# Swapping nanobody side chains against ribosomal protein bL21

A tyrosine, with its broad ring and polar tip, sits on a strand near the start of the target chain. Around it lie other strand residues, several of them nonpolar, and nearby runs a proline-containing loop. The target is large ribosomal subunit protein bL21 from Planctomycetota, possibly a single domain of it, and the binder is a nanobody.

Target sequence: MYAVIDDRGHQYKVAQGDRFDVQLMDLADGQDRIEFNRILLVGDTGSAPKVGTPVVAGAKVTAKILERLKGDKITIQKFRRRKNYRRKTGHRQQYLRLEVESITG

Starting nanobody: EVQLVESGGGVVQPGGSLRLSCVASRIDVSLSILAWYRQTPGNQRDWLATIVGQDFPFYADSVKGRFTVSRDNAKNTVYLQMNSLRPEDTALYYCRDERRGYWGQGTLVTVSS

Modelled complex:
């Protein structure tokens, strides 16, 4: 059994035990799991999938939070338009690494 | 409103290859769930392949390893590459928008010597 999750505009194809990284989100203190309820598709290998309109009703994916990750720094370098403008801005997109615990659908 | 147009069907010998095209209008294939089906006379339409999201393909066991679904977002087109064709692959092939339920008109594939 596999599912396609829609999380904040990104899609992930997952099966039980798979690991995937999502954008950081607010977590309650001590929260160690995330439940995804926007499931676009649920299926089994070789069979026609159940397709959501827009989501598959009653489907969910539960995942364990394994770790918090920082992405590579993105360096933004702009043309000089002023005499002393010389700034690099570093951004790190933060992620949660997840492991799929269960798929209901 | 949504229009799906299949093409690329024809006559081919066993073991041959064909590429089917499904050109979509009024939807964006990159944001859609599109599927390929086929139908022989007197039978129901059989699911073959689905493509969803960021190019997540899914296949029926009967065609896995022989057929490949893909898309070209610039042309708003989904393809079905069919290799190692067999006489039992002879059918009318349809493209479908799975979320909206629209069908194309079909393109005929005949596999015979």
């Amino acid at each position: 059994m596999y599912a396609v999750i829609d999380d904040r505009g990104h899609q992930y194809k997952v099966a039980q035990g798979d690991r995937f990284d999502v954008q950081l989100m607010d977590l309650a203190d001590g929260q160690d799991r995330i439940e995804f309820n926007r499931i676009l598709l649920v299926g089994d290998t070789g069979s026609a999938p159940k397709v959501g309109t827009p989501v598959v009703a009653g489907a969910k994916v539960t995942a364990k939070i394994l770790e918090r990750l920082k992405g590579d720094k993105i360096t933004i370098q702009k043309f000089r338009r002023r005499k002393n403008y010389r700034r690099k801005t570093g951004h790190r997109q933060q992620y949660l690494r997840l492991e799929v615990e269960s798929i209901t659908g | 409103e949504v229009q799906l147009v299949e093409s690329g069907g024809g006559v081919v010998q066993p073991g041959g290859s064909l590429r089917l095209s499904c050109v979509a209008s009024r939807i964006d294939v990159s944001l859609s769930i599109l599927a390929w089906y086929r139908q022989t006379p007197g039978n129901q339409r059989d699911w073959l392949a689905t493509i969803v999201g960021q190019d997540f393909p899914f296949y029926a066991d009967s065609v896995k390893g022989r057929f490949t679904v893909s898309r070209d977002n610039a042309k708003n087109t989904v393809y079905l590459q069919m290799n190692s064709l067999r006489p039992e692959d002879t059918a009318l092939y349809y493209c479908r928008d799975e979320r909206r339920g629209y069908w194309g008109q079909g393109t005929l594939v005949t596999v015979s010597s």

All structures and binding outcomes here are computer predictions, not measurements. Numbering runs sequentially along each chain rather than by an antibody scheme. Every swap is in the binder, and each mutant is built on and compared with the incumbent, the best design so far.

## Phe58→Ser

Q: Does Phe58→Ser damage predicted binding?

A: It does; predicted binding suffers. Phe58, in the binder's CDR2 loop, rests against target Tyr2, Val4, Lys13 and Leu41. With serine, no reliable bound arrangement emerges. A small polar group probably cannot cover this largely nonpolar patch. Phe58 stays.

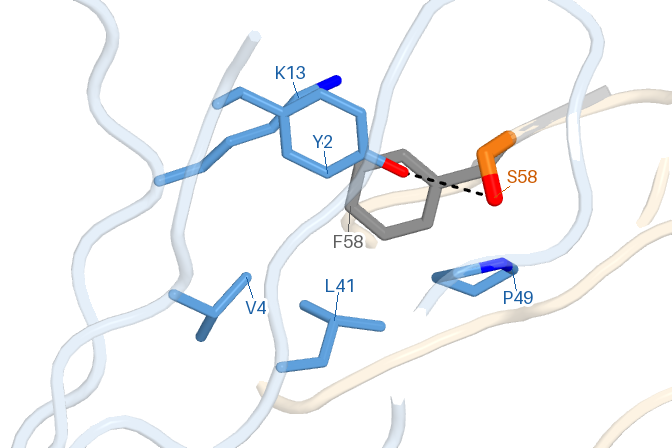
Phe58→Ser near target Tyr2, Val4, Lys13 and Leu41, with the old side chain gray, the new one orange and target residues blue. Throughout, dashed lines are the polar contacts of just the one model drawn; the text follows the consensus of the predictions, so the two can differ.

## Phe58→Tyr

Q: By your best estimate, does Phe58→Tyr strengthen, weaken or preserve binding?

A: It weakens it greatly, by this estimate. Tyrosine adds only a hydroxyl to the ring, yet the complex can no longer be placed with confidence. That hydroxyl may lack room or a hydrogen-bond partner near target Val4 and Leu41. The swap is dropped.

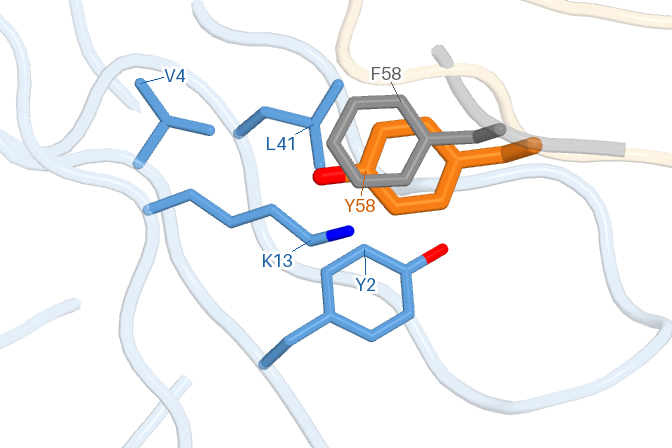
Phe58→Tyr beside target Tyr2, Val4, Lys13 and Leu41.

## Arg99→Gln

Q: What is the predicted effect of Arg99→Gln?

A: Positive. Arg99, in CDR3, hydrogen-bonds to the backbone of target Pro54, whereas glutamine only grazes the loop from Val51 to Pro54. The contacts do not explain the gain, though a shorter, neutral polar group may be easier to accommodate. This mutant becomes the incumbent.

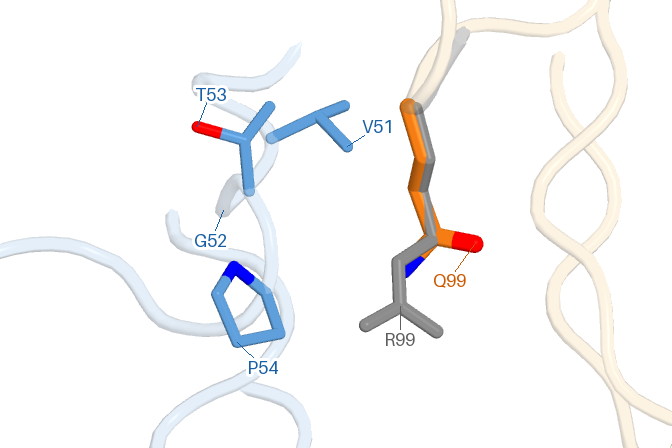
Arg99→Gln beside target Val51, Gly52, Thr53 and Pro54.

## Tyr59→His

Q: Does the Tyr59→His mutant gain or lose predicted affinity?

A: Neither; predicted affinity is about the same. Both rings merely brush target Gly46, although binder Asp61 now settles against that glycine. This CDR2 position seems peripheral, and the incumbent keeps Tyr59.

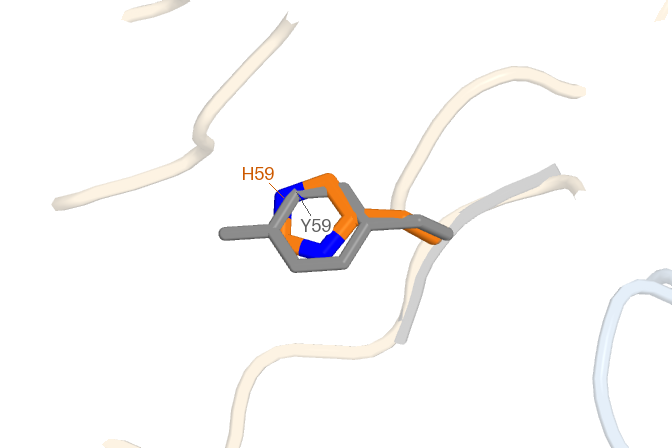
Tyr59→His, with no target residue close enough to be drawn.

## Thr50→Tyr

Q: My colleague thinks the Thr50→Tyr mutant binds more poorly. Do the predictions agree?

A: Yes, predicted binding is far poorer. Thr50, in CDR2, lies against target Pro49, and the tyrosine version yields no dependable pose. A large ring probably crowds a spot that suits a compact side chain. Thr50 stays.

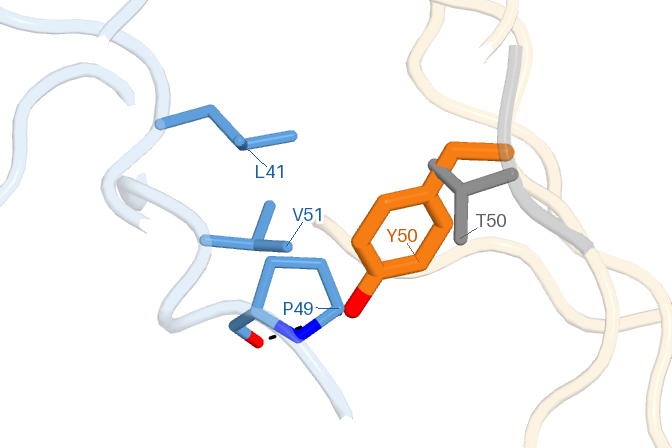
Thr50→Tyr near target Leu41, Pro49 and Val51.

## Phe58→Trp and Tyr59→Gln

Q: Do Phe58→Trp and Tyr59→Gln together damage predicted binding?

A: They do; it declines. Tryptophan meets the same target residues as phenylalanine, Gln59 still skims target Gly46, and binder Asp61 gains contact with that glycine. The larger ring may fit less well, but the contacts show no clear cause and neither swap is isolated. Both are dropped.

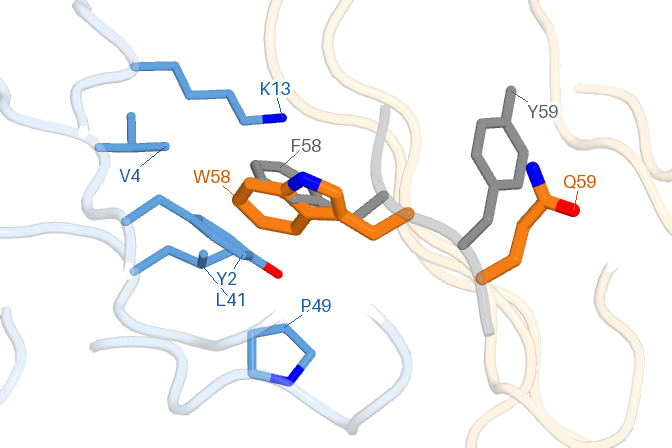
Phe58→Trp and Tyr59→Gln, with target Tyr2, Val4, Lys13 and Leu41.

## Gln54→Ala and Gln99→Leu

Q: Would you estimate that Gln54→Ala with Gln99→Leu strengthens, weakens or preserves binding?

A: The pair weakens it sharply, by this estimate. Binder Gln54, in CDR2, lightly touches target Gln11, while Gln99 skirts the Val51 to Pro54 loop. With both polar amides removed, the prediction finds no convincing complex. This mutant cannot show which loss matters, and the incumbent stands.

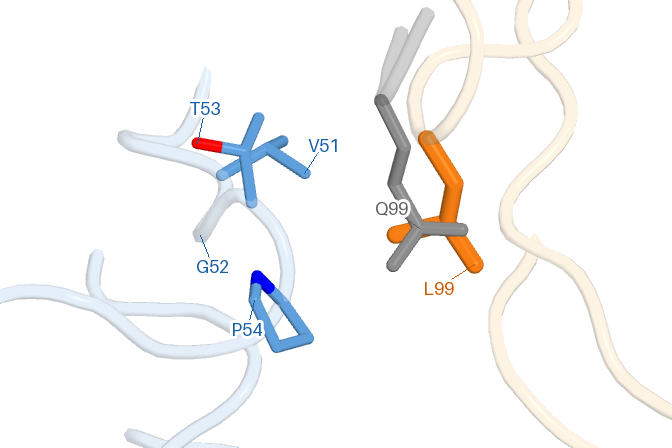
Gln99→Leu beside target Val51, Gly52, Thr53 and Pro54.

## Gly53→Met and Gln54→Ala

Q: How do Gly53→Met and Gln54→Ala affect predicted binding?

A: Positively. Binder Gly53 has no lasting target contact, but methionine reaches target Gln11 and Leu40. Ala54 grazes Gln11 much as glutamine does. A flexible nonpolar chain covering fresh surface is a plausible explanation, though the swaps come together and neither can claim the credit. Both enter the incumbent.

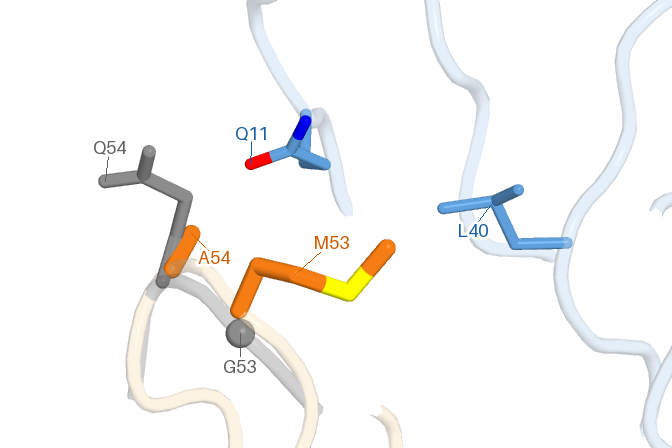
Gly53→Met and Gln54→Ala beside target Gln11 and Leu40.

## Met53→Leu and Phe58→His

Q: Does the mutant with Met53→Leu and Phe58→His gain or lose predicted affinity?

A: It loses a great deal, and its modelled position becomes uncertain. Branched leucine may not follow methionine's path to target Gln11 and Leu40, and histidine brings polar nitrogens to the patch around Val4 and Leu41. Either could be responsible, and neither is kept.

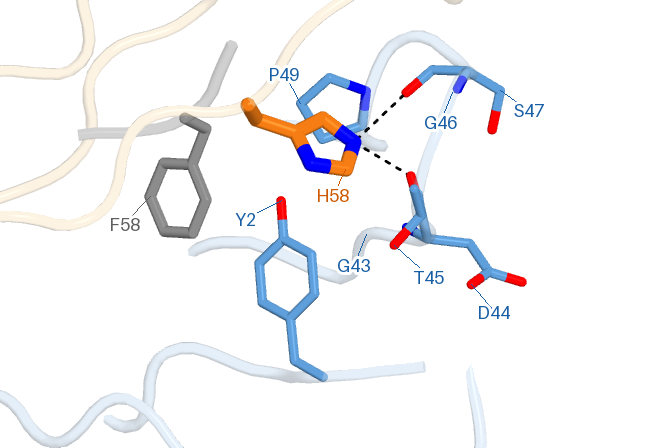
Phe58→His with target Tyr2, the Gly43 to Ser47 stretch and Pro49.

## Asp55→Leu and Pro57→Thr

Q: Is the mutant with Asp55→Leu and Pro57→Thr predicted to bind more poorly, as my colleague suspects?

A: No, it is predicted to bind more strongly. Neither original CDR2 residue touches the target consistently; afterwards Leu55 brushes target Gln11 and Thr57 remains out of contact. So little contact hardly explains the gain. Removing a charge or relaxing proline's backbone constraint might help the loop settle. Both swaps are carried forward.

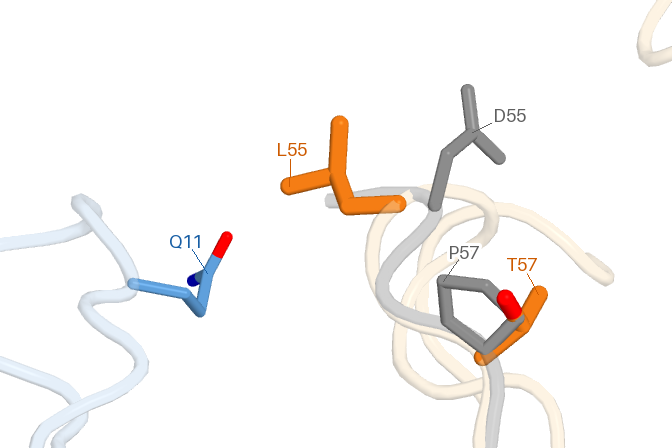
Asp55→Leu and Pro57→Thr, with target Gln11.

## Phe58→Leu

Q: Does Phe58→Leu damage predicted binding?

A: It doesn't; predicted binding is stable. Leucine keeps target Tyr2 and adds Pro49, but gives up Val4, Lys13 and Leu41. Binder Ile33 and Val52 take up Leu41, while Phe56 trades target Gln11 and Tyr12 for Tyr2. Nonpolar character thus seems to matter more than a ring, provided neighbors can adjust. With no gain, Phe58 stays.

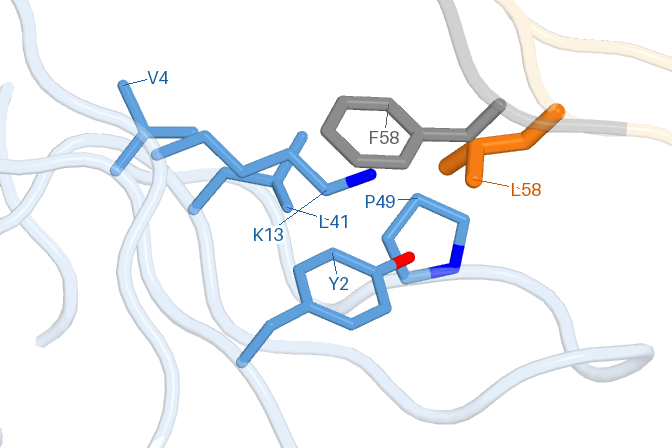
Phe58→Leu among target Tyr2, Val4, Lys13, Leu41 and Pro49.

## Ile33→Arg and Thr50→Asn

Q: What is your estimate for Ile33→Arg with Thr50→Asn: stronger, weaker or unchanged binding?

A: Much weaker, by this estimate. Ile33, in CDR1, sits against target Leu40 and Val51. Arginine keeps both, adds Pro54, and hydrogen-bonds to the backbone of target Leu40, Gly52 and Pro54. Asn50 still meets target Pro49, and binder Gln99 gains Thr53. The richer contacts do not account for the decline; burying charged and polar groups may cost more than the bonds repay. Both swaps are discarded.

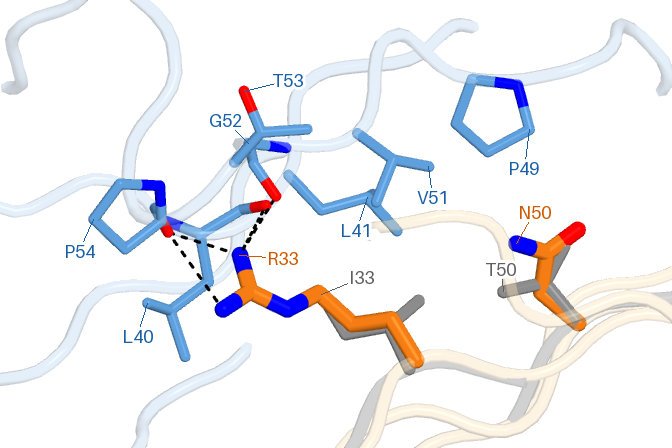
Ile33→Arg and Thr50→Asn near target Leu40, Pro49, Val51, Gly52 and Pro54.

## Ile33→Leu and Phe58→Asn

Q: What is the predicted effect of Ile33→Leu with Phe58→Asn?

A: Negative. Leu33 holds target Val51 but exchanges Leu40 for Leu41. Asn58 replaces the ring's packing with hydrogen bonds to target Tyr2 and the backbone of Asp44, Gly46 and Ser47. Binder Trp47 gains target Gly46, and Phe56 leaves Gln11 and Tyr12 for Tyr2. The polar bonds may not compensate for lost nonpolar cover, though Leu33 could contribute. The incumbent stands.

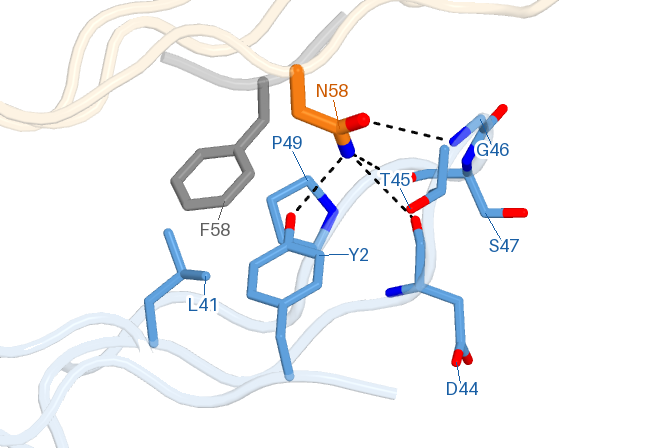
Phe58→Asn near target Tyr2, Asp44, Gly46 and Ser47.

## Phe58→Lys and Gln99→Leu

Q: Does combining Phe58→Lys with Gln99→Leu gain or lose predicted affinity?

A: It loses predicted affinity heavily. Lys58 retains only target Tyr2 as a packing partner and brings positive charge close to target Lys13. In the present incumbent, Gln99 hydrogen-bonds to the target's Pro54 backbone; leucine leans on Val51 instead. Binder Ile33, Val52 and Phe56 shift as they do with Leu58. Repulsion and the missing bond are both plausible costs, and neither swap is kept.

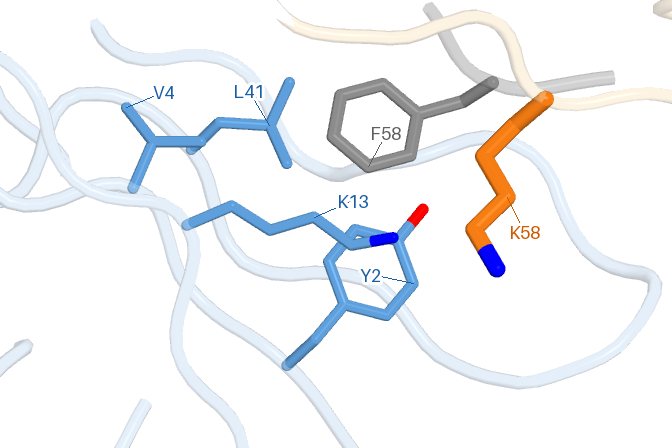
Phe58→Lys beside target Tyr2, Val4, Lys13 and Leu41.

## Leu55→Phe

Q: My colleague expects the Leu55→Phe mutant to bind more poorly. Is that the prediction?

A: Yes, it is predicted to bind less well. Leucine's glancing contact with target Gln11 disappears, and phenylalanine finds no regular partner. So faint a contact explains little, but added nonpolar bulk seems unhelpful at this edge. Leu55 stays.

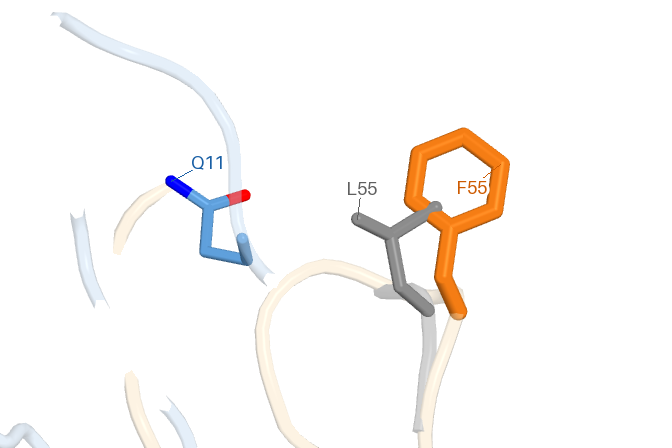
Leu55→Phe with target Gln11.

## Gln99→Leu

Q: Does Gln99→Leu on its own damage predicted binding?

A: It does, severely. Leucine's side chain cannot form glutamine's hydrogen bond to the target's Pro54 backbone, and it only skims Val51, Gly52 and Thr53. This loop appears to need a polar partner, which arginine also supplies. The swap may explain much of the decline in the double mutants containing it. Gln99 stays.

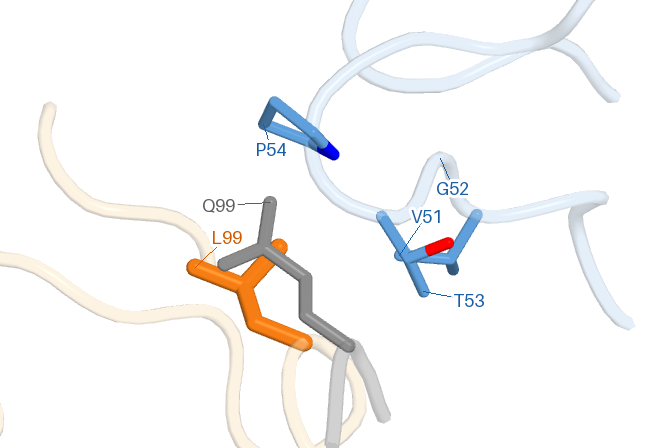
Gln99→Leu along target Val51, Gly52, Thr53 and Pro54.

## Thr50→Ser and Phe56→Tyr

Q: By your estimate, does Thr50→Ser with Phe56→Tyr strengthen, weaken or preserve binding?

A: It weakens it, by this estimate. Lacking threonine's methyl, Ser50 has only a faint hold on target Pro49. Tyr56, in CDR2, keeps target Gln11, Tyr12 and Lys13 and hydrogen-bonds to the Gln11 backbone, but loses Val4. Binder Asp61 gains packing and a backbone hydrogen bond with target Gly46. Lost nonpolar contact may outweigh the new bonds, though the swaps cannot be separated. Neither is adopted.

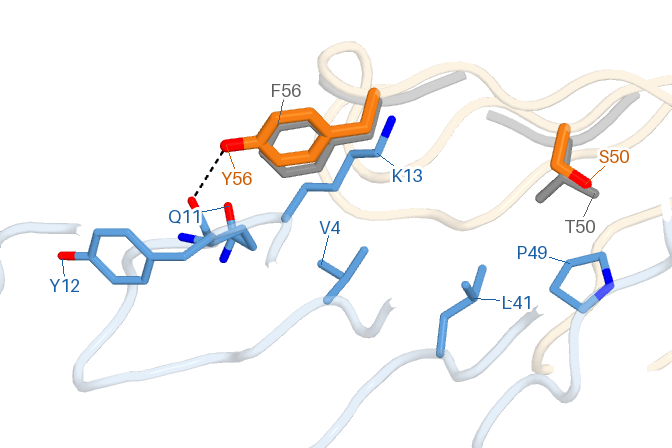
Phe56→Tyr and Thr50→Ser near target Val4, Gln11, Tyr12, Lys13 and Pro49.

## What this target wants from a binder

The best design carries Gly53→Met, Gln54→Ala, Asp55→Leu, Pro57→Thr and Arg99→Gln. It is predicted to bind far better than the starting nanobody, with moderate confidence in the modelled interface.

Final nanobody: EVQLVESGGGVVQPGGSLRLSCVASRIDVSLSILAWYRQTPGNQRDWLATIVMALFTFYADSVKGRFTVSRDNAKNTVYLQMNSLRPEDTALYYCRDEQRGYWGQGTLVTVSS

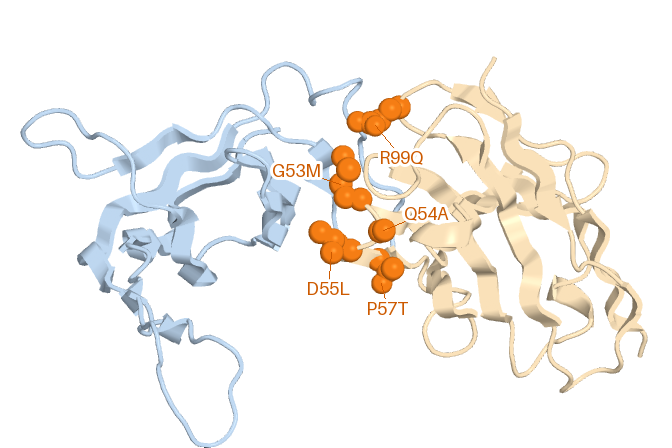
The whole final complex, with the target pale blue, the binder pale orange and side chains that differ from the start as orange spheres.

The predictions favor nonpolar cover over the target's strands. Binder Phe58 spans target Tyr2, Val4, Lys13 and Leu41, with leucine a comparable substitute, and Phe56 covers Val4 and Gln11 through Lys13. Met53 reaches target Gln11 and Leu40, while Ile33 bridges Leu40 and Val51. Ala54, Leu55 and Thr57 accompany predicted gains, but only in pairs of swaps and with little direct contact.

Along the target's loop, the favored design sets framework Trp47 against Ser47, Ala48 and Pro49, compact Thr50 against Pro49, and Glu98 against Val51; Trp47 and Glu98 are never varied. At binder position 99, the predictions prefer neutral, polar glutamine, which can bond to the target's Pro54 backbone.

They disfavor serine or tyrosine at binder position 58, tyrosine at 50, phenylalanine at 55 and leucine at 99. Evidence from paired swaps also cautions against positive charge at 33 or 58, and against trading nonpolar packing for extra hydrogen bonds.